User: The target is a TRAM domain-containing protein from Actinomycetota.

Target sequence: MGSAYRVVVRRRGKTEKTRHDTLEGALDALQARLQELANRQRPHVERAFLREVEPGDQVAVRGELRGPRGLNAGIDVRGDGSAEAFTGRLSRQVVPREAGEDVYAALRRVAAPDGR

Starting binder: NIFEFLAKYGFDETTVLKILLEYGTEEDKKLAEEYLKFDEEVDDDPEGIKELEKLLEKVFRTFLDNYFIEIISQ

Predicted structure:
Amino acid sequence: MGSAYRVVVRRRGKTEKTRHDTLEGALDALQARLQELANRQRPHVERAFLREVEPGDQVAVRGELRGPRGLNAGIDVRGDGSAEAFTGRLSRQVVPREAGEDVYAALRRVAAPDGR
Amino acid sequence: NIFEFLAKYGFDETTVLKILLEYGTEEDKKLAEEYLKFDEEVDDDPEGIKELEKLLEKVFRTFLDNYFIEIISQ
């Protein structure tokens, strides 16, 4: 019987996976790691080719929370440092932020057992 | 780094996988499916993670070699 939750962080083709016994422990670990990696992002835009997208449209780091009953949710940290919460694995669905909510609060809301 | 290069054009791993699954040859669809299955199965062991990373690199290399130019030329 393994840990119920997994946190997956991907950056530049490198993958980190950790196991967590509790939802809150997993969420805390994901947030801490993404905030650390986001602080290493420098908002320095360099456009070399016409077809490149803006840094705000590039996924720099993706963090995922995987758990029981098909729970799949996460946060993309973009090239300009902005972030967006989502659910799903391939059919990624944006989680709209509620008033006063940051993306981590939005993730915690959708990851909770009642899915709010 | 191939991942950073493709990210500049808006191609993260989810986007690349979806393109291979929708438009790929049968071989390339199977490669994308193999990655997804292995990603679900691999836990935190270092050897498994290294193999997973190699498989993702093969996915991105396949995309770059056979799909990227055609797509950006449109």

Reply: Every complex here is a computed model, so the binding outcomes are predicted rather than measured.

User: Binder S73, in helix 4, only grazes target R51. What does S73Q do?

Reply: The modelled interaction is essentially unchanged. Glutamine also just grazes target R51, so its extra length seems to add nothing. The start remains the running best.

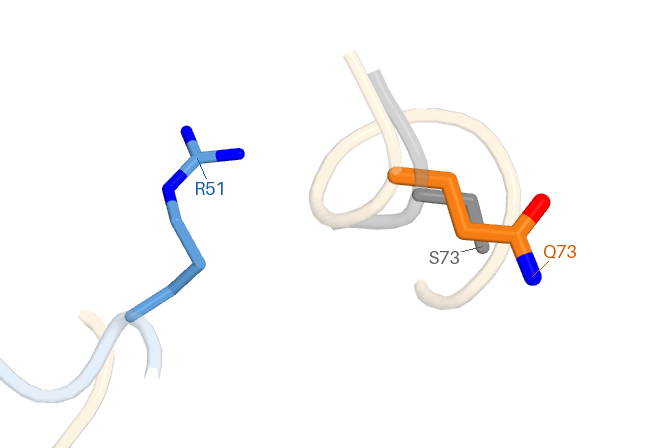
S73Q beside target R51, with the old side chain gray, the new one orange and target residues blue. Each close-up shows one of several predicted models, with close polar atoms joined by dashes; some don't hold up in repeat predictions, and the text doesn't count them.

User: What about F3V+E13I? Binder F3 in helix 1 rests against target R12 and G13, and binder E13 in helix 2 skims target R10.

Reply: This variant underperforms in silico and is dropped. Valine still meets target R12 and G13, while isoleucine brushes target R62. The smaller hydrophobic surface or the lost negative charge could be responsible.

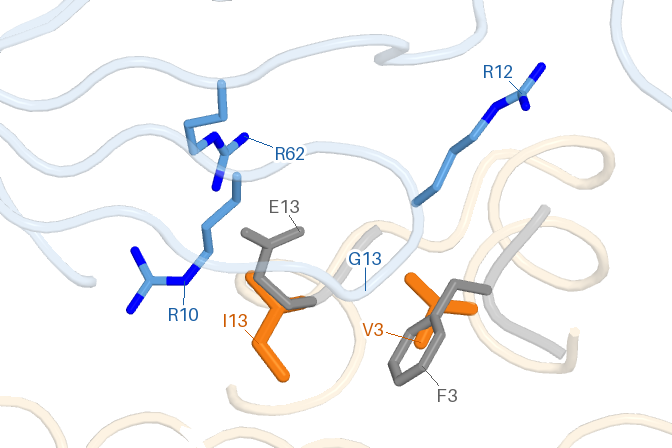
F3V+E13I with target R10, R12, G13 and R62.

User: Binder V42, in a loop, hydrogen-bonds through its backbone to target R6 and K17. How does V42I fare?

Reply: It comes out level, so valine stays. Only the bond to target K17 remains. Since this position acts through its backbone, a slightly larger side chain probably matters little.

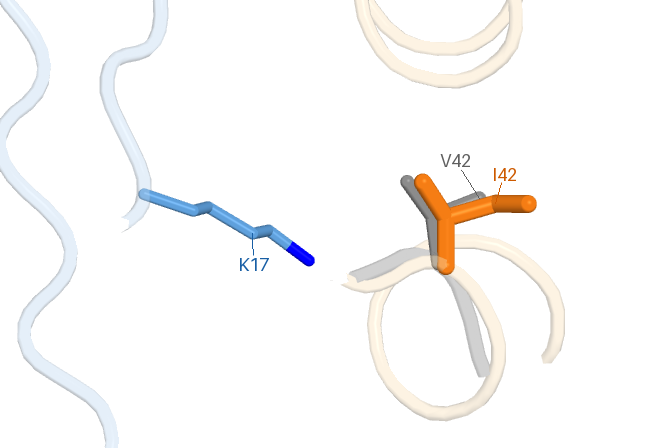
V42I next to target K17.

User: Binder Y35 in helix 3 hydrogen-bonds to target R10. What happens with Y35W?

Reply: The modelled interaction gets stronger, making this the running best. Tryptophan lies against target R10, and its broad ring may suit arginine better than a hydroxyl bond does. Elsewhere, binder E13 gains a salt bridge to target R62, and binder V42 loses its backbone bond to target R6.

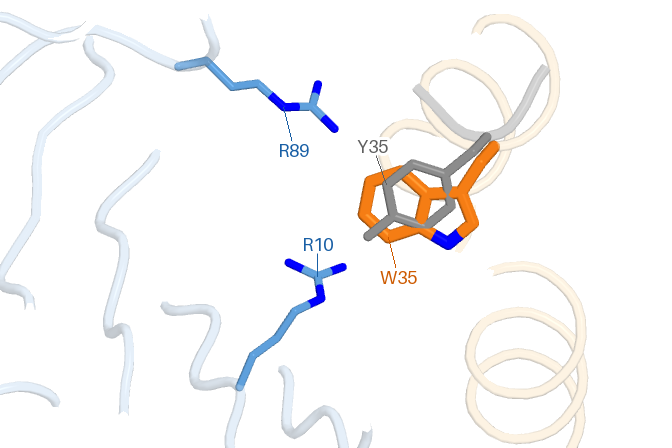
Y35W with target R10 and R89.

User: And F3E, replacing the binder ring that sits against target R12 and G13?

Reply: The modelled interaction gets weaker, so phenylalanine stays. Glutamate hydrogen-bonds to the backbone of target G13 but gives up the ring's packing. Although binder L17 now meets target L90, contacts elsewhere with target R12, V59 and K14 are lost. This spot seems to prefer a hydrophobic side chain despite the neighboring arginine.

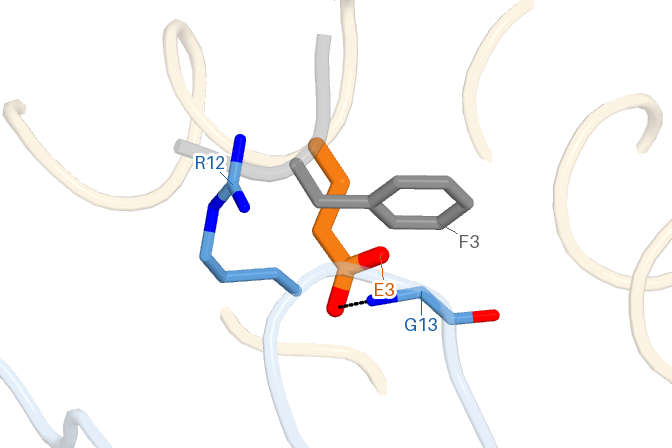
F3E beside target R12 and G13.

User: Binder A7 in helix 1 scarcely reaches target V53, Q58 and V59. Does A7Q change anything?

Reply: It ties with the running best in silico and is not kept. Glutamine hydrogen-bonds to target Q58 and nestles against target Q58, V59 and A60. The contacts do not explain why this brings no gain.

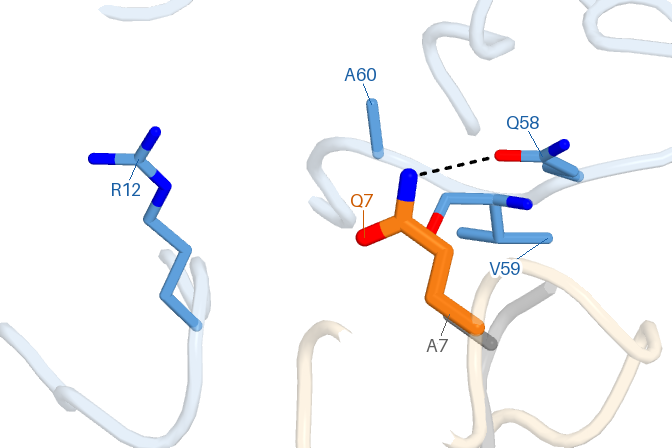
A7Q with target R12, Q58, V59 and A60.

User: Binder D39 in helix 3 forms salt bridges with target R10, K17, R66 and R89, plus a backbone bond to that lysine. What does D39L do?

Reply: It underperforms in silico by a wide margin and is discarded. No reliable binding arrangement emerges, so its contacts cannot be read. Leucine probably leaves this cluster of positive charges without its central negative partner.

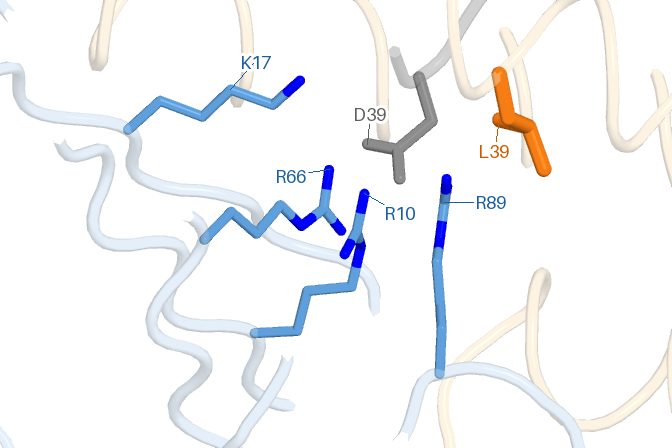
D39L overlaid on the earlier design's pose, with target R10, K17, R66 and R89.

User: Binder E13 now pairs with target R62, but lies near the like-charged target E64. How about E13Y?

Reply: The modelled interaction weakens, and glutamate stays. Tyrosine hydrogen-bonds to target R10 and E64 and leans on target R10 and R62, which apparently cannot replace the salt bridge. Binder D39 also ends up near target E64, and binder K8 loses contact with target Q58.

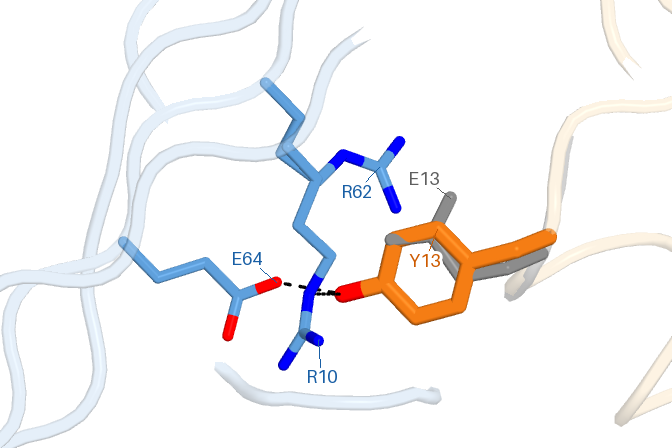
E13Y among target R10, R62 and E64.

User: Binder loop residue D43 forms salt bridges with target R6 and R19 and rests against the latter. What comes of D43E?

Reply: The prediction hardly moves, so aspartate stays. Glutamate keeps only the bridge to target R19, suggesting that the one to target R6 is dispensable.

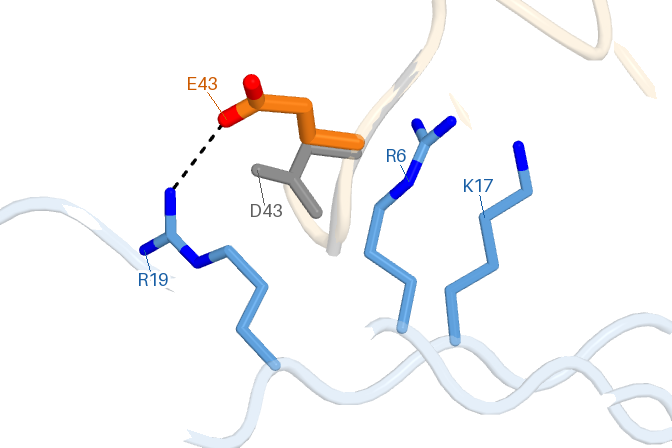
D43E with target R6, K17 and R19.

User: F3I+D43S changes both that aspartate and the binder ring against target R12 and G13. How does it compare?

Reply: It roughly matches the running best in silico, without replacing it. Isoleucine contacts target G13, serine only skims target R6, K17 and R19, and binder E53 loses its salt bridge to target K14. Unless the effects cancel, another sizeable hydrophobic residue can serve at binder position 3, and position 43 needs no charge.

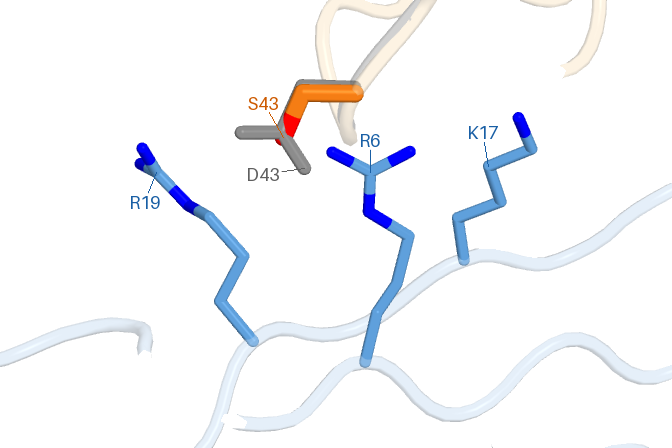
D43S with target R6, K17 and R19.

User: Binder L36 in helix 3 sits against target L90. What about L36I?

Reply: The modelled interaction holds steady, and leucine stays. Isoleucine makes only glancing contact with target R89 and L90, but binder L17 settles against target L90, perhaps compensating.

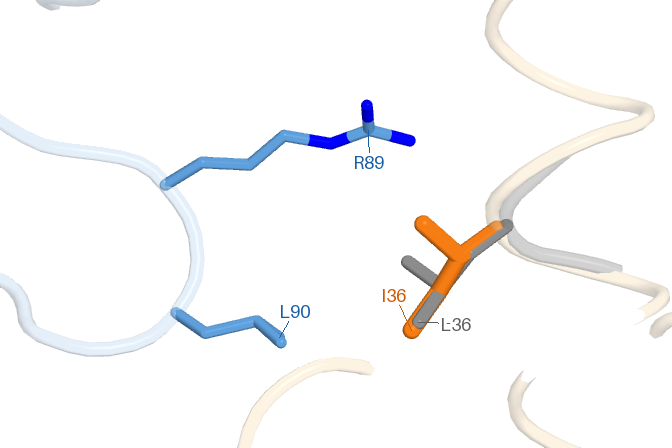
L36I near target R89 and L90.

User: What if D43G removes the binder side chain that bridges target R6 and R19?

Reply: There is no appreciable predicted change, and the running best stands. Glycine merely brushes target K17, again suggesting that those salt bridges contribute little overall.

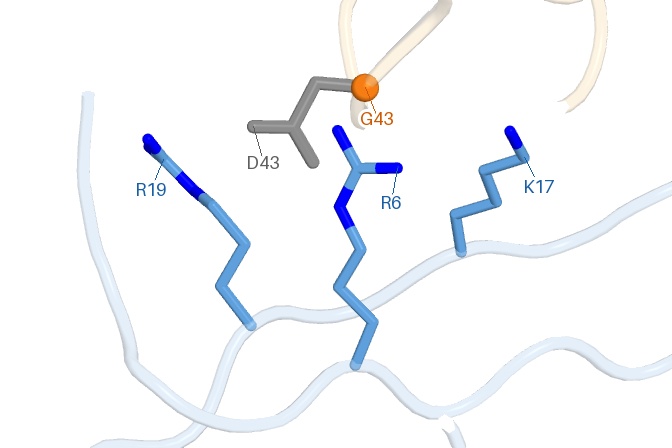
D43G with target R6, K17 and R19.

User: How does F3I+L17F do? Binder F3 contacts target R12 and G13, while binder L17 in helix 2 just reaches target L90.

Reply: The pair underperforms in silico and is set aside. Isoleucine meets target G13, and the new phenylalanine only grazes target L90. Binder E13 gains a salt bridge to target R10, but binder D12 and E13 both lose theirs to target R62, and binder T14 loses its packing with target L90. Since F3I is tolerated alongside D43S, L17F is the likelier cause, though it is not tested alone.

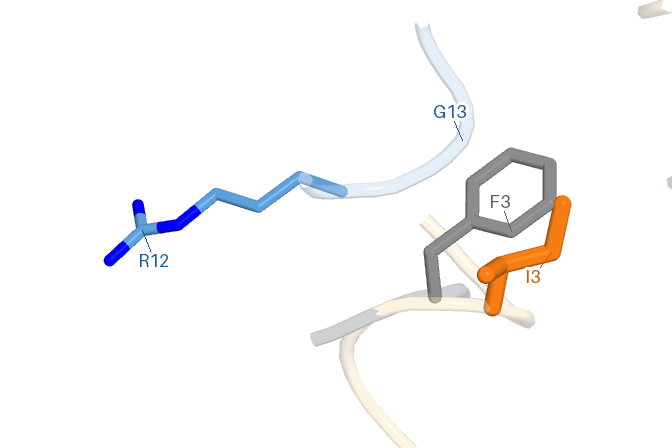
F3I beside target R12 and G13.

User: And D39P, at the binder aspartate that pairs with target R10, K17, R66 and R89?

Reply: The modelled interaction gets much weaker, so aspartate stays. The binder docks differently, with proline making just a backbone hydrogen bond to target R89. As with leucine, the missing charge is the likely problem, and proline may also distort the helix.

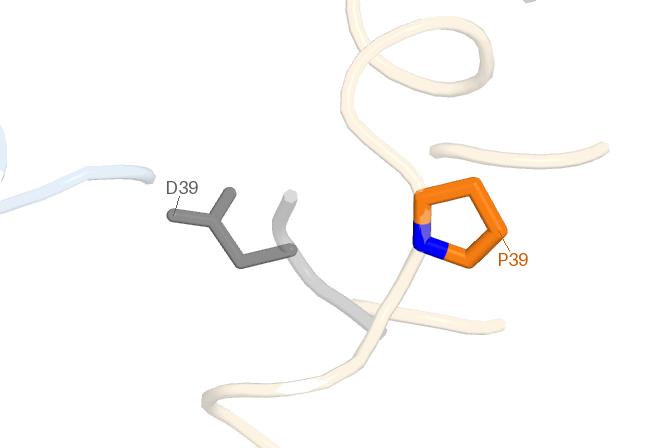
D39P with the old binder overlaid on the new pose, where no target residue is close enough to draw.

User: What does K8R+T14I do? Binder K8 in helix 1 touches target E52 and Q58 and shares a backbone hydrogen bond with target V53. Binder T14 in helix 2 hydrogen-bonds to target R62 and touches target L90.

Reply: This variant outperforms the running best in silico, and both substitutions carry forward. Arginine keeps the contacts with target E52 and V53, though not Q58. Isoleucine fits against target R62 and L90, and binder K18 gains a hydrogen bond to the backbone of target L90. Better hydrophobic packing is plausible, but this pair alone cannot assign the credit.

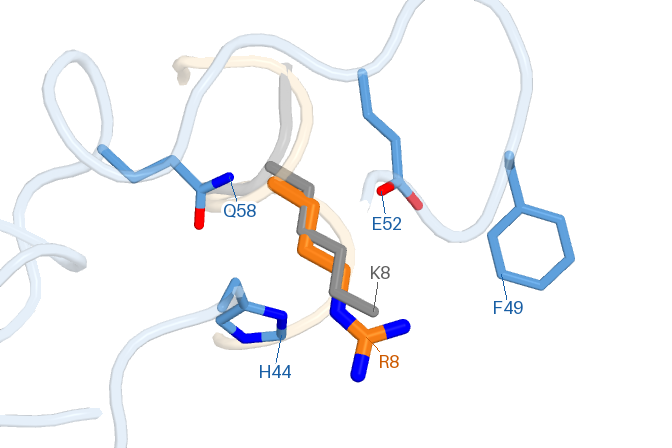
K8R with target H44, F49, E52 and Q58.

User: What happens if R8K restores the binder lysine beside target E52 and V53?

Reply: The two are comparable in silico, so arginine stays. Lysine makes the same contacts with both target residues. Because this variant retains T14I, that substitution probably accounts for the preceding gain, its nonpolar surface suiting target L90 and the hydrocarbon stem of target R62.

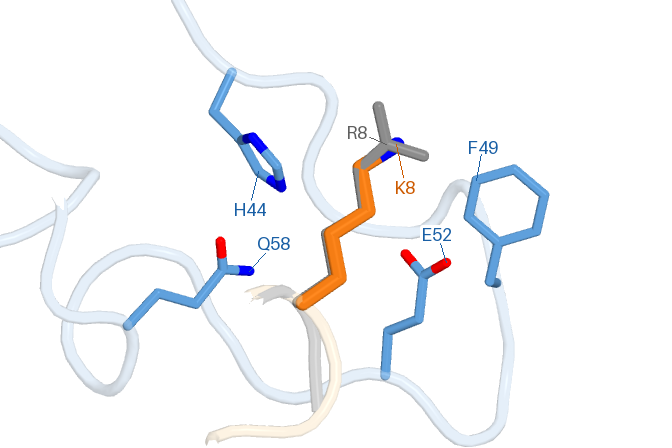
R8K with target H44, F49, E52 and Q58.

User: Binder S73 still has only slight contact with target R51. How about S73N?

Reply: A stronger modelled interaction makes this the running best. Asparagine hydrogen-bonds to target R51. Glutamine offers the same amide without benefit in the starting design, so the shorter side chain may position it better.

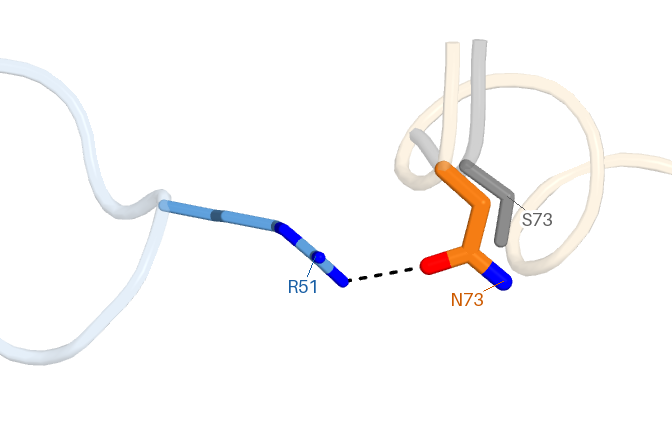
S73N beside target R51.

User: Binder E4 in helix 1 lies against target R12. What does E4W give?

Reply: It performs about equally in silico and is not adopted. Tryptophan also lies against target R12, suggesting that this contact does not depend on a negative charge.

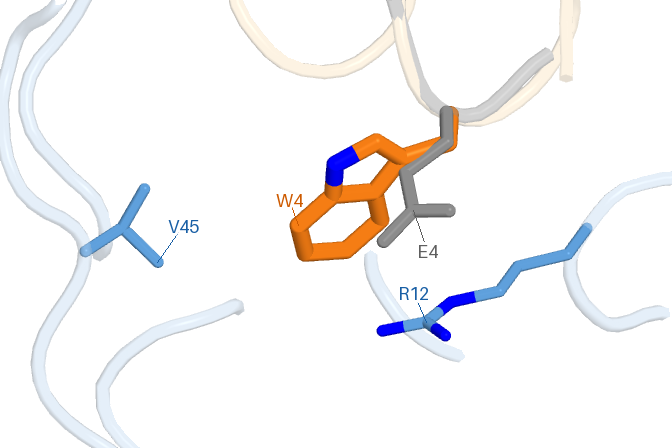
E4W with target R12 and V45.

User: Binder D43 rests against target R6 and R19 and forms salt bridges with both. What about D43Y?

Reply: It underperforms heavily in silico and is rejected. The binder cannot be placed with confidence, leaving no contacts to interpret. Since serine and glycine are tolerated in earlier variants, the bulky ring is a likelier cause than the lost charge.

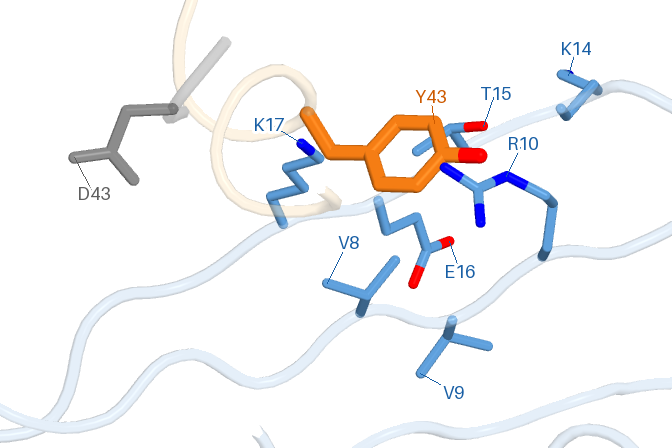
D43Y overlaid on the earlier design's pose, with target residues including R10, K14, T15 and K17.

User: Which design is best overall, and what does this target want from a binder?

Reply: The best carries K8R+T14I+Y35W+S73N. It far outperforms the start in silico, and its interface is predicted with confidence.

Its sequence: NIFEFLARYGFDEITVLKILLEYGTEEDKKLAEEWLKFDEEVDDDPEGIKELEKLLEKVFRTFLDNYFIEIINQ

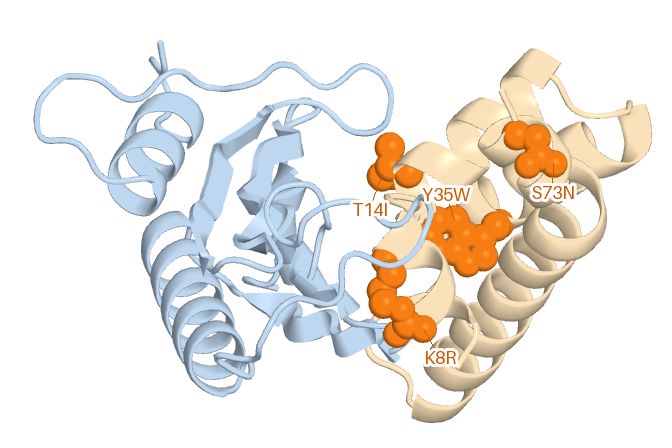
The whole final complex, with the target pale blue, the binder pale orange and side chains that differ from the start as orange spheres.

The predictions favor well-placed acids against this arginine-rich surface. Chief among them is binder D39, facing target R10, K17, R66 and R89. Binder E13 also appears to matter, joining binder D12 in pairing with target R62.

Around those charges, they favor tryptophan at binder position 35 against target R10, isoleucine at binder position 14 against target R62 and L90, and a sizeable hydrophobic residue at binder position 3 by target R12 and G13. At binder position 73, they favor a short amide that hydrogen-bonds to target R51.

Binder position 8 takes lysine or arginine, and positions 4, 7, 36 and 42 tolerate the substitutions tried. Binder position 43 accepts acidic or small residues. The binder changes that the predictions argue against are leucine or proline at 39, tyrosine at 13 or 43, glutamate at 3 and, less certainly, phenylalanine at 17.